# Substitutions in an antibody Fv directed at a DUF424 family protein

The binder covers a surface built mostly from the β-strands of its target, a DUF424 family protein from Thermoplasmata, together with neighbouring loops and helical turns. Aliphatic and aromatic side chains lie here among histidines, amides and acidic residues, and stretches of backbone are available for hydrogen bonding.

Target sequence: MSGTFYFKEHKHPKETLFAICDSEILGETFRDGDIRITVEESFYGGDLIEEVDLRSVIGSFTIINIVGNRAVDLAIEEGIIDPECVIVIGGVKHAQAVTL

Starting antibody Fv: VH: DVQLQESGPSLVKPSQTLSLTCSVTGDSIAFHDWSWIRKFPGNRLEYMGYVLVGVGTIYNPSLKSRISITRDTSKNQYYLDLNSVTTEDTATYYCANRQAEYWGQGTLVTVSA VL: DIVLTQSPATLSVTPGNSVSLSCRASQSVGKRLHWYQQKSHESPRLLIKFASKLLSGIPSRFSGSGSGTDFTLSINSVETEDFGMYFCQQDYRFPYTFGGGTKLEIK

Predicted complex (target, then binder):
Amino acid sequence: MSGTFYFKEHKHPKETLFAICDSEILGETFRDGDIRITVEESFYGGDLIEEVDLRSVIGSFTIINIVGNRAVDLAIEEGIIDPECVIVIGGVKHAQAVTL
Amino acid sequence: DVQLQESGPSLVKPSQTLSLTCSVTGDSIAFHDWSWIRKFPGNRLEYMGYVLVGVGTIYNPSLKSRISITRDTSKNQYYLDLNSVTTEDTATYYCANRQAEYWGQGTLVTVSA
Amino acid sequence: DIVLTQSPATLSVTPGNSVSLSCRASQSVGKRLHWYQQKSHESPRLLIKFASKLLSGIPSRFSGSGSGTDFTLSINSVETEDFGMYFCQQDYRFPYTFGGGTKLEIK
Repeated sequence: MSGTFYFKEHKHPKETLFAICDSEILGETFRDGDIRITVEESFYGGDLIEEVDLRSVIGSFTIINIVGNRAVDLAIEEGIIDPECVIVIGGVKHAQAVTL
Repeated sequence: DVQLQESGPSLVKPSQTLSLTCSVTGDSIAFHDWSWIRKFPGNRLEYMGYVLVGVGTIYNPSLKSRISITRDTSKNQYYLDLNSVTTEDTATYYCANRQAEYWGQGTLVTVSA
Repeated sequence: DIVLTQSPATLSVTPGNSVSLSCRASQSVGKRLHWYQQKSHESPRLLIKFASKLLSGIPSRFSGSGSGTDFTLSINSVETEDFGMYFCQQDYRFPYTFGGGTKLEIK
């Protein structure tokens, strides 16, 4: 499980979104005071992939939506996510980006 | 271009539910985060809550579970419900994206007997 | 909640002069401090994000500085269209909060 991610492609007539999360957090709920967030299986629950596969697809998106500390850090390393755009809720990093 | 427009009643009686609609054009609401923000008389702004896509809906604790934000992706609309309103809920209500970069025109809602 | 205190509440200026508006946070927000302008009967307009990043289409006479708790919006050579309300906003910790505003008015 370490080093793996869930990857799901969401298609809409005008946009394609890649939803990515660390494999270990799918369906889990995290708390930050009174705020509770859940990594929704319907949104992130797709194919289980390895890091090398993630690196090969991460540059081919209209919108990317990432939850998880490992996935967000990888996307920052790849230059896709600006660290200033990262939010943290309940110790879990979340970030989104769009391509031009 | 992204455009947001609020619609709903301009007058609501105390104890009722305030219900507003935000219609979005130029982007699909299914893939982006959306919020409600209000401005009270006297220029005080309050960030009421937002939808974080795939994760959940986050509400300002000051609203004490009176608030509900929902969406209908088929209509490209999202909604504010604020129940048990009082005159202190009189404000101009704005829809916006989560980052508050795009704003609707705002709609004044008065809560009065 | 993180409280943002803006000063002064009102700032009277003759067009052509330069001004600085202050926003102070009750605890550090890093650089997650943003500035808005709101003119009468209009929606807020984002001017500067992340303390110093000027948005596309905003005149270069606007600039922002600061980090942590102390932030400044500067307007070099104020023009008549600049009069109105200015708000700072933080998104470091939810609930996100706004300052009470500074009214910029003609002297």

Binder residues are labelled VH or VL, and numbering runs sequentially along each chain without following an antibody scheme. All structures and outcomes below are computed predictions, plausible but not verified by measurement. Each step makes one substitution in the current lead, the best design so far, which at first is the starting Fv.

Step 1. VH G56S, in CDR-H2, is predicted to be severely damaging. The glycine only grazes target Glu40, yet with serine the Fv has no reliable placement on the target. So light a contact does not explain the loss. Glycine can adopt backbone angles that are costly for other residues, and the loop may need that freedom here.

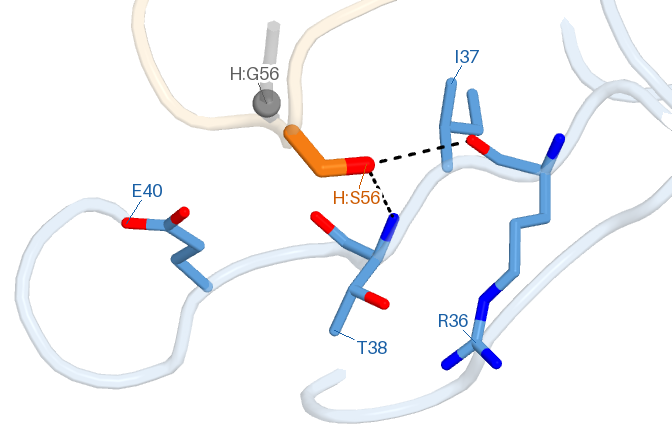
VH G56S is shown with target Arg36, Ile37, Thr38 and Glu40, with the old residue in gray, the new one in orange and the target's residues in blue. Only one of the repeated predictions is pictured each time, with dashes for its possible hydrogen bonds; only those that persist from model to model count as bonds in the text.

Step 2. With VH L52I, also in CDR-H2, predicted binding is greatly reduced. Leucine rests against target Ile87 and His94, whereas isoleucine keeps only His94. VH Arg98 picks up the contact with Ile87, but VH Ser28 leaves target His12, and VH His32 and Asp33 lose their respective hydrogen bonds to target Glu15 and Gln96. Moving the side-chain branch closer to the backbone appears to alter how the Fv sits, with effects that reach CDR-H1.

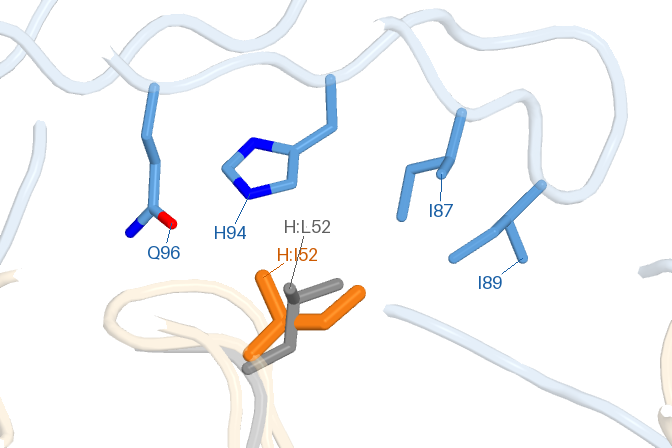
VH L52I is shown beside target Ile87, Ile89, His94 and Gln96.

Step 3. VL V29I, in CDR-L1, leaves predicted binding essentially unchanged. Neither side chain makes a persistent contact with the target, so the extra carbon probably has little bearing on the interface. The current lead keeps valine.

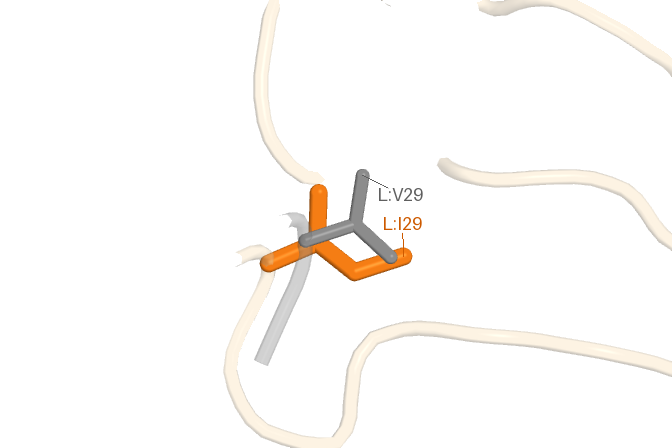
VL V29I is shown with no target residue near enough to be drawn.

Step 4. VH F31K, in CDR-H1, is predicted to diminish binding sharply. The phenylalanine lies against target His10, His12, Glu15, Leu17 and Ile63, and the lysine variant gives no dependable model of the complex. Although lysine could in principle pair with Glu15, a flexible, charged chain is probably a poor replacement for a flat ring that covers both histidines and aliphatic residues.

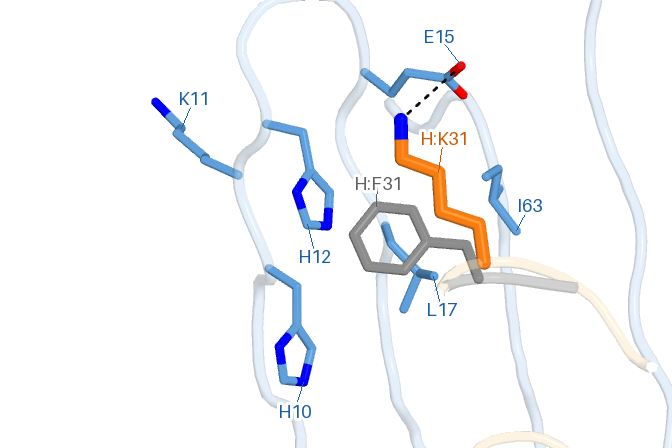
VH F31K is shown among target His10, Lys11, His12, Glu15, Leu17 and Ile63.

Step 5. Predicted binding is reduced by VH V53L, in CDR-H2. Both residues touch target Phe43, but the backbone hydrogen bond from this position to target Asn65 disappears. Also lost are the contacts of VH Ser28 with target His12, VH His32 with target Glu15, and VH Val55 with target Tyr44. The longer side chain finds no new partner and may nudge the surrounding loops out of place.

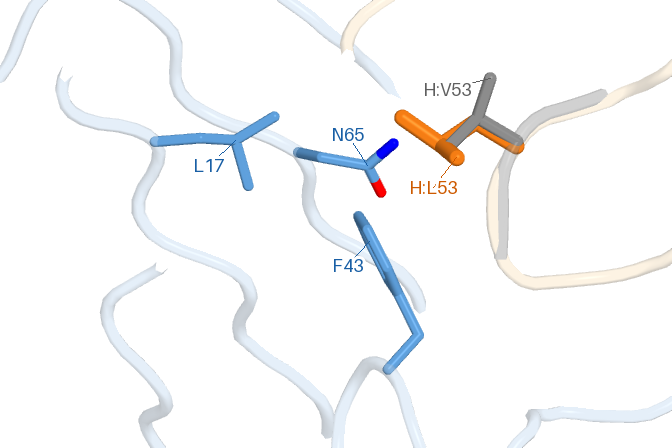
VH V53L appears with target Leu17, Phe43 and Asn65.

Step 6. VH F31W is predicted to be damaging. Tryptophan retains the contacts with target His10, His12, Leu17 and Ile63 and reaches Phe43, but it gives up Glu15, while VH Ser28 loses its contact with target His12. The penalty is smaller than with lysine, suggesting that this patch suits an aromatic ring but accommodates the bulkier indole less well.

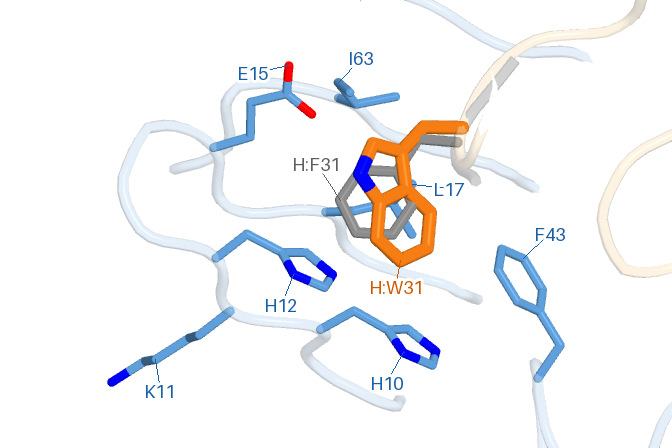
VH F31W is drawn with target residues including His10, His12, Glu15, Leu17, Phe43 and Ile63.

Step 7. VH D33T, in CDR-H1, greatly reduces predicted binding. Aspartate forms a hydrogen bond with target Gln96, and with threonine the binding arrangement becomes uncertain. Threonine can also form hydrogen bonds, but its neutral hydroxyl on a short, branched side chain may lack the reach or geometry of the carboxylate.

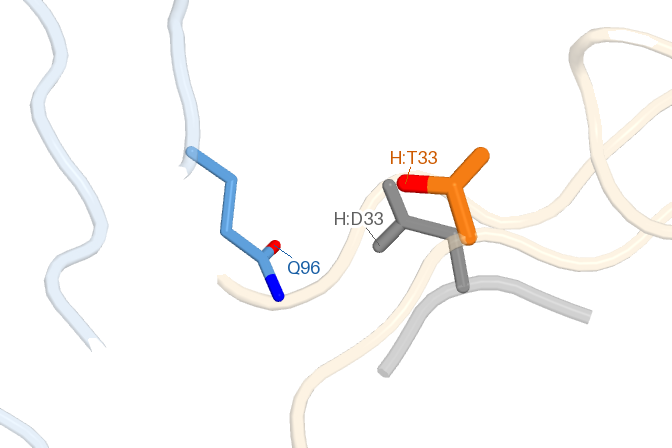
VH D33T is shown next to target Gln96.

Step 8. VH H32Y, in CDR-H1, is predicted to be tolerated, with no clear gain or loss. The histidine's hydrogen bond to target Glu15 gives way to tyrosine packing against target Ile63 and Val98. The new nonpolar contact plausibly offsets the lost polar one. Histidine stays in the current lead.

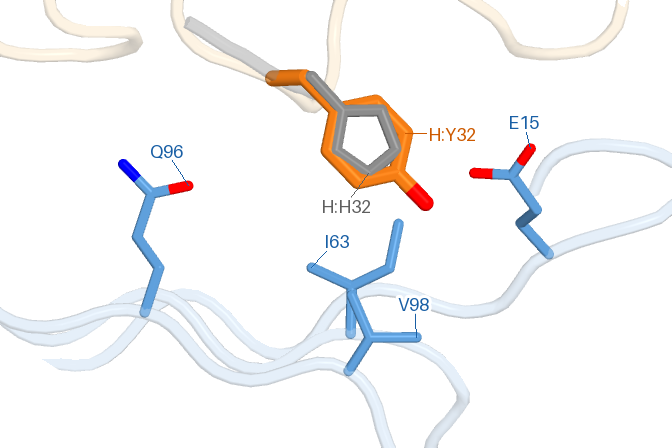
VH H32Y appears alongside target Glu15, Ile63, Gln96 and Val98.

Step 9. For VH G54M, in CDR-H2, the prediction is a large loss of binding. The glycine's backbone forms a hydrogen bond with the backbone of target Glu40, whereas the methionine variant cannot be placed with confidence. Such a bond requires the chains to approach closely, and a long side chain may obstruct that approach or change the shape of the loop.

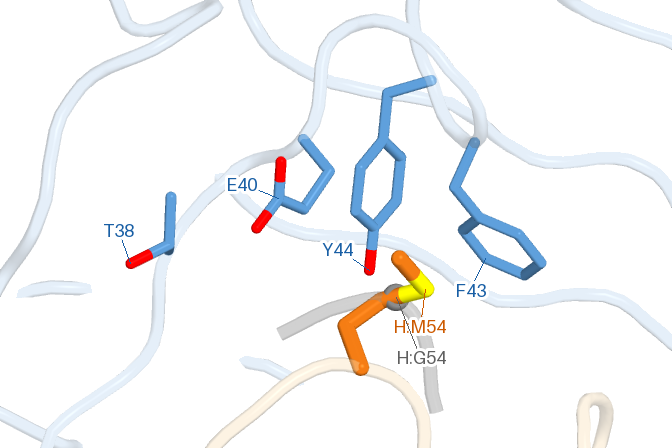
VH G54M is shown with target Thr38, Glu40, Phe43 and Tyr44.

Step 10. VH D33L is predicted to be highly damaging. A leucine side chain cannot reproduce the aspartate's hydrogen bond to target Gln96, and no convincing complex emerges. Since threonine fares badly too, the position seems to need something more specific than polarity, perhaps the shape or charge of aspartate.

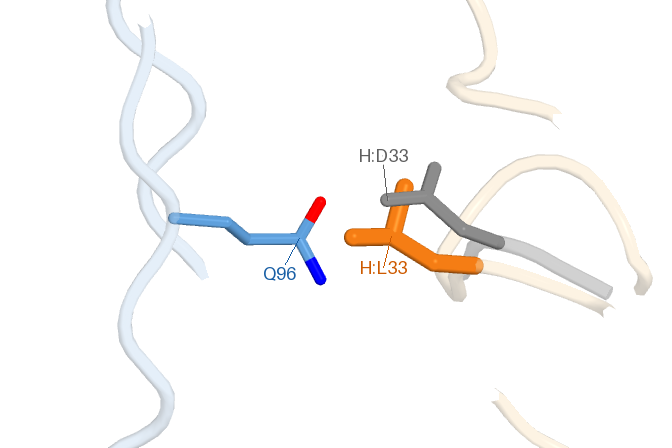
VH D33L is drawn beside target Gln96.

Step 11. VL R32E, in CDR-L1, is predicted to diminish binding severely. Arginine donates hydrogen bonds to the backbone of target Glu84 and Val86, and the glutamate variant has no well-defined position on the target. A carboxylate cannot donate those bonds, and its negative charge is probably unwelcome beside Glu84.

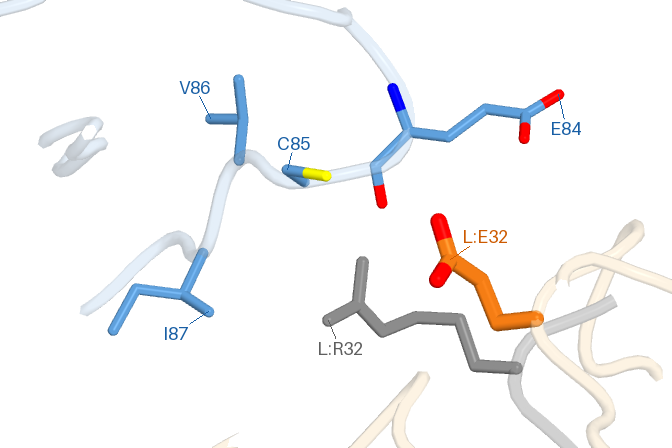
VL R32E is shown near target Glu84, Cys85, Val86 and Ile87.

Step 12. With VL D91S, in CDR-L3, predicted binding is improved. Neither residue touches the target consistently, so the contacts do not explain the gain. Removing a negative charge might help against a surface with acidic residues, or might settle the Fv's own loops, but both ideas are conjecture. This variant becomes the current lead.

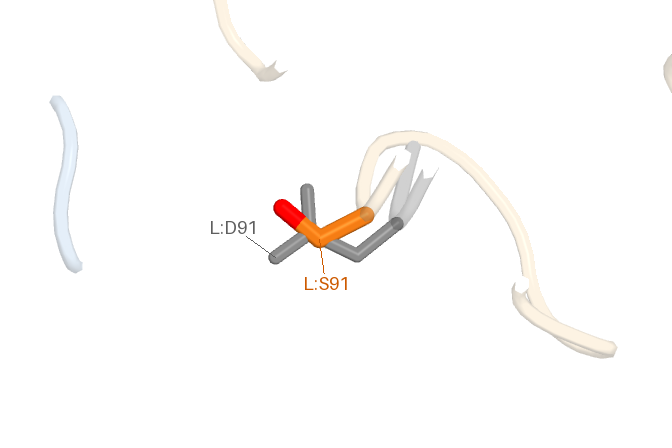
VL D91S is shown without target residues, as none lies close enough.

Step 13. VH S28Y, in CDR-H1, is predicted to boost binding. Like serine, tyrosine lies against target His12 and uses its backbone to form a hydrogen bond with target Glu15. The partners are the same, so the benefit may come from the ring covering His12 more fully than a small side chain can. The substitution joins VL D91S in the current lead.

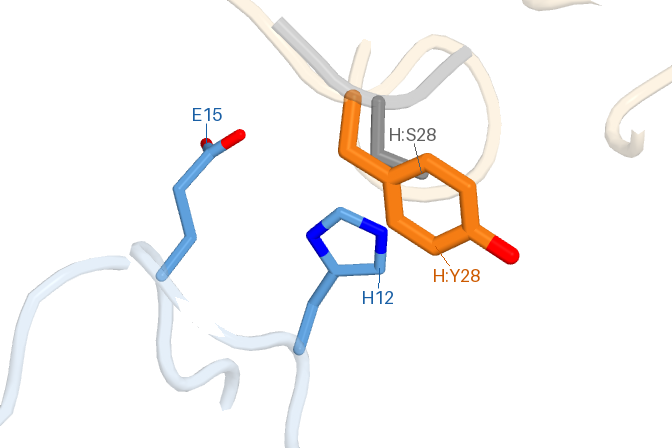
VH S28Y appears with target His12 and Glu15.

Step 14. Predicted binding is about the same after VL F94V, in CDR-L3. In the current lead, the phenylalanine only brushes target Ile35. Valine settles against that residue, and the backbone hydrogen bond from VH Val53 to target Asn65, present at the start but absent from the current lead, returns. These contacts bring no clear overall advantage, and phenylalanine is retained.

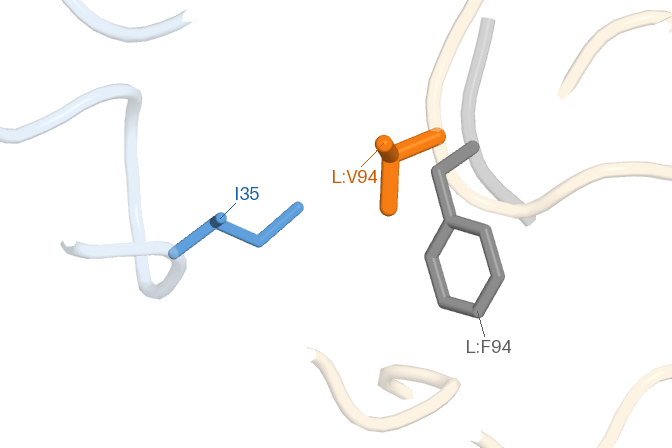
VL F94V is shown beside target Ile35.

Step 15. VH V55T, in CDR-H2, is predicted to be very damaging. Valine nestles against target Ile37 and Tyr44 while its backbone forms a hydrogen bond with that of target Thr38. Threonine has nearly the same shape, yet yields no trustworthy bound structure. Exchanging a methyl for a hydroxyl probably puts a polar group where it must shed water without finding a good partner.

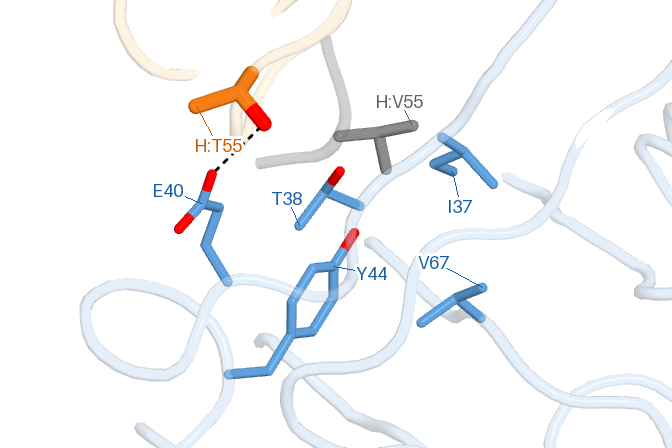
VH V55T is drawn with target Ile37, Thr38, Glu40, Tyr44 and Val67.

Step 16. VH F31Q strongly reduces predicted binding. Glutamine forms hydrogen bonds with the backbone of target His10 and with His12, and it still touches His12 and Leu17. However, the ring's packing against target His10, Glu15 and Ile63 is gone, and VH Tyr28 now leans on Glu15 without its backbone hydrogen bond. The new polar interactions apparently cannot repay the loss of broad aromatic contact.

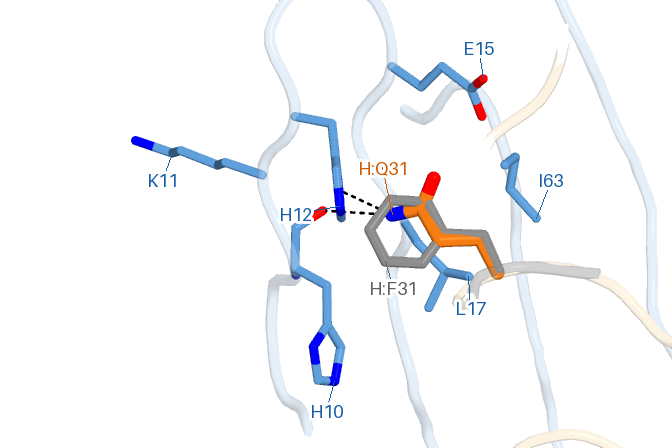
VH F31Q is shown among target His10, Lys11, His12, Glu15, Leu17 and Ile63.

Step 17. VH V55L is predicted to be advantageous. Leucine preserves the contacts with target Ile37 and Tyr44 and the backbone bond to Thr38, and extends to target Val39, Val67 and His94. Together with the threonine result, this suggests a largely hydrophobic pocket that valine only partly fills. The substitution is carried forward.

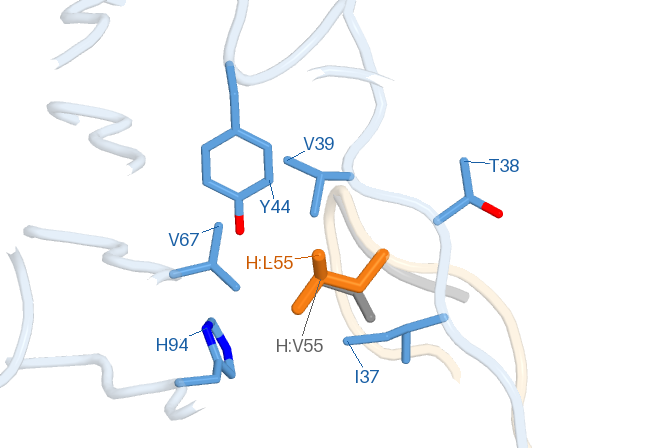
VH V55L appears with target Ile37, Thr38, Val39, Tyr44, Val67 and His94.

The best design overall combines VL D91S, VH S28Y and VH V55L. Its predicted binding is greatly improved over the start, and its interface is modelled with confidence.

Final antibody Fv: VH: DVQLQESGPSLVKPSQTLSLTCSVTGDYIAFHDWSWIRKFPGNRLEYMGYVLVGLGTIYNPSLKSRISITRDTSKNQYYLDLNSVTTEDTATYYCANRQAEYWGQGTLVTVSA VL: DIVLTQSPATLSVTPGNSVSLSCRASQSVGKRLHWYQQKSHESPRLLIKFASKLLSGIPSRFSGSGSGTDFTLSINSVETEDFGMYFCQQSYRFPYTFGGGTKLEIK

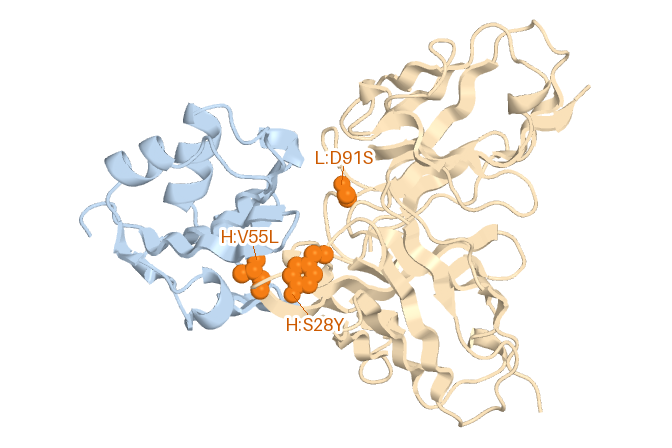
The whole final complex is shown with the target in pale blue, the binder in pale orange, and the side chains introduced by VH S28Y, VH V55L and VL D91S as orange spheres.

The predictions favor an interface carried mainly by CDR-H1 and CDR-H2. In CDR-H1, they favor phenylalanine at VH 31 over the patch around target His10, His12, Leu17 and Ile63, tyrosine at VH 28 against target His12, and aspartate at VH 33 facing target Gln96. In CDR-H2, nonpolar side chains need the appropriate shape: leucine at VH 52, the smaller valine at VH 53, and leucine at VH 55 reaching toward target Val39 and Val67. Glycines are preferred at VH 54 and 56, in the stretch where the loop pairs with the target's backbone.

On the light chain, the predictions favor arginine at VL 32 to bond with the target's backbone, and serine over aspartate at VL 91. VL Lys53 forms salt bridges with target Asp82 and Glu84 in the final model, although no step tests its contribution. There is some latitude for tyrosine at VH 32, isoleucine at VL 29 and valine at VL 94. The changes to avoid, by these predictions, are adding side chains at the two glycines, placing polar residues at VH 31 or 55, enlarging VH 31 or 53, moving the branch at VH 52, removing the carboxylate at VH 33, and reversing the charge at VL 32.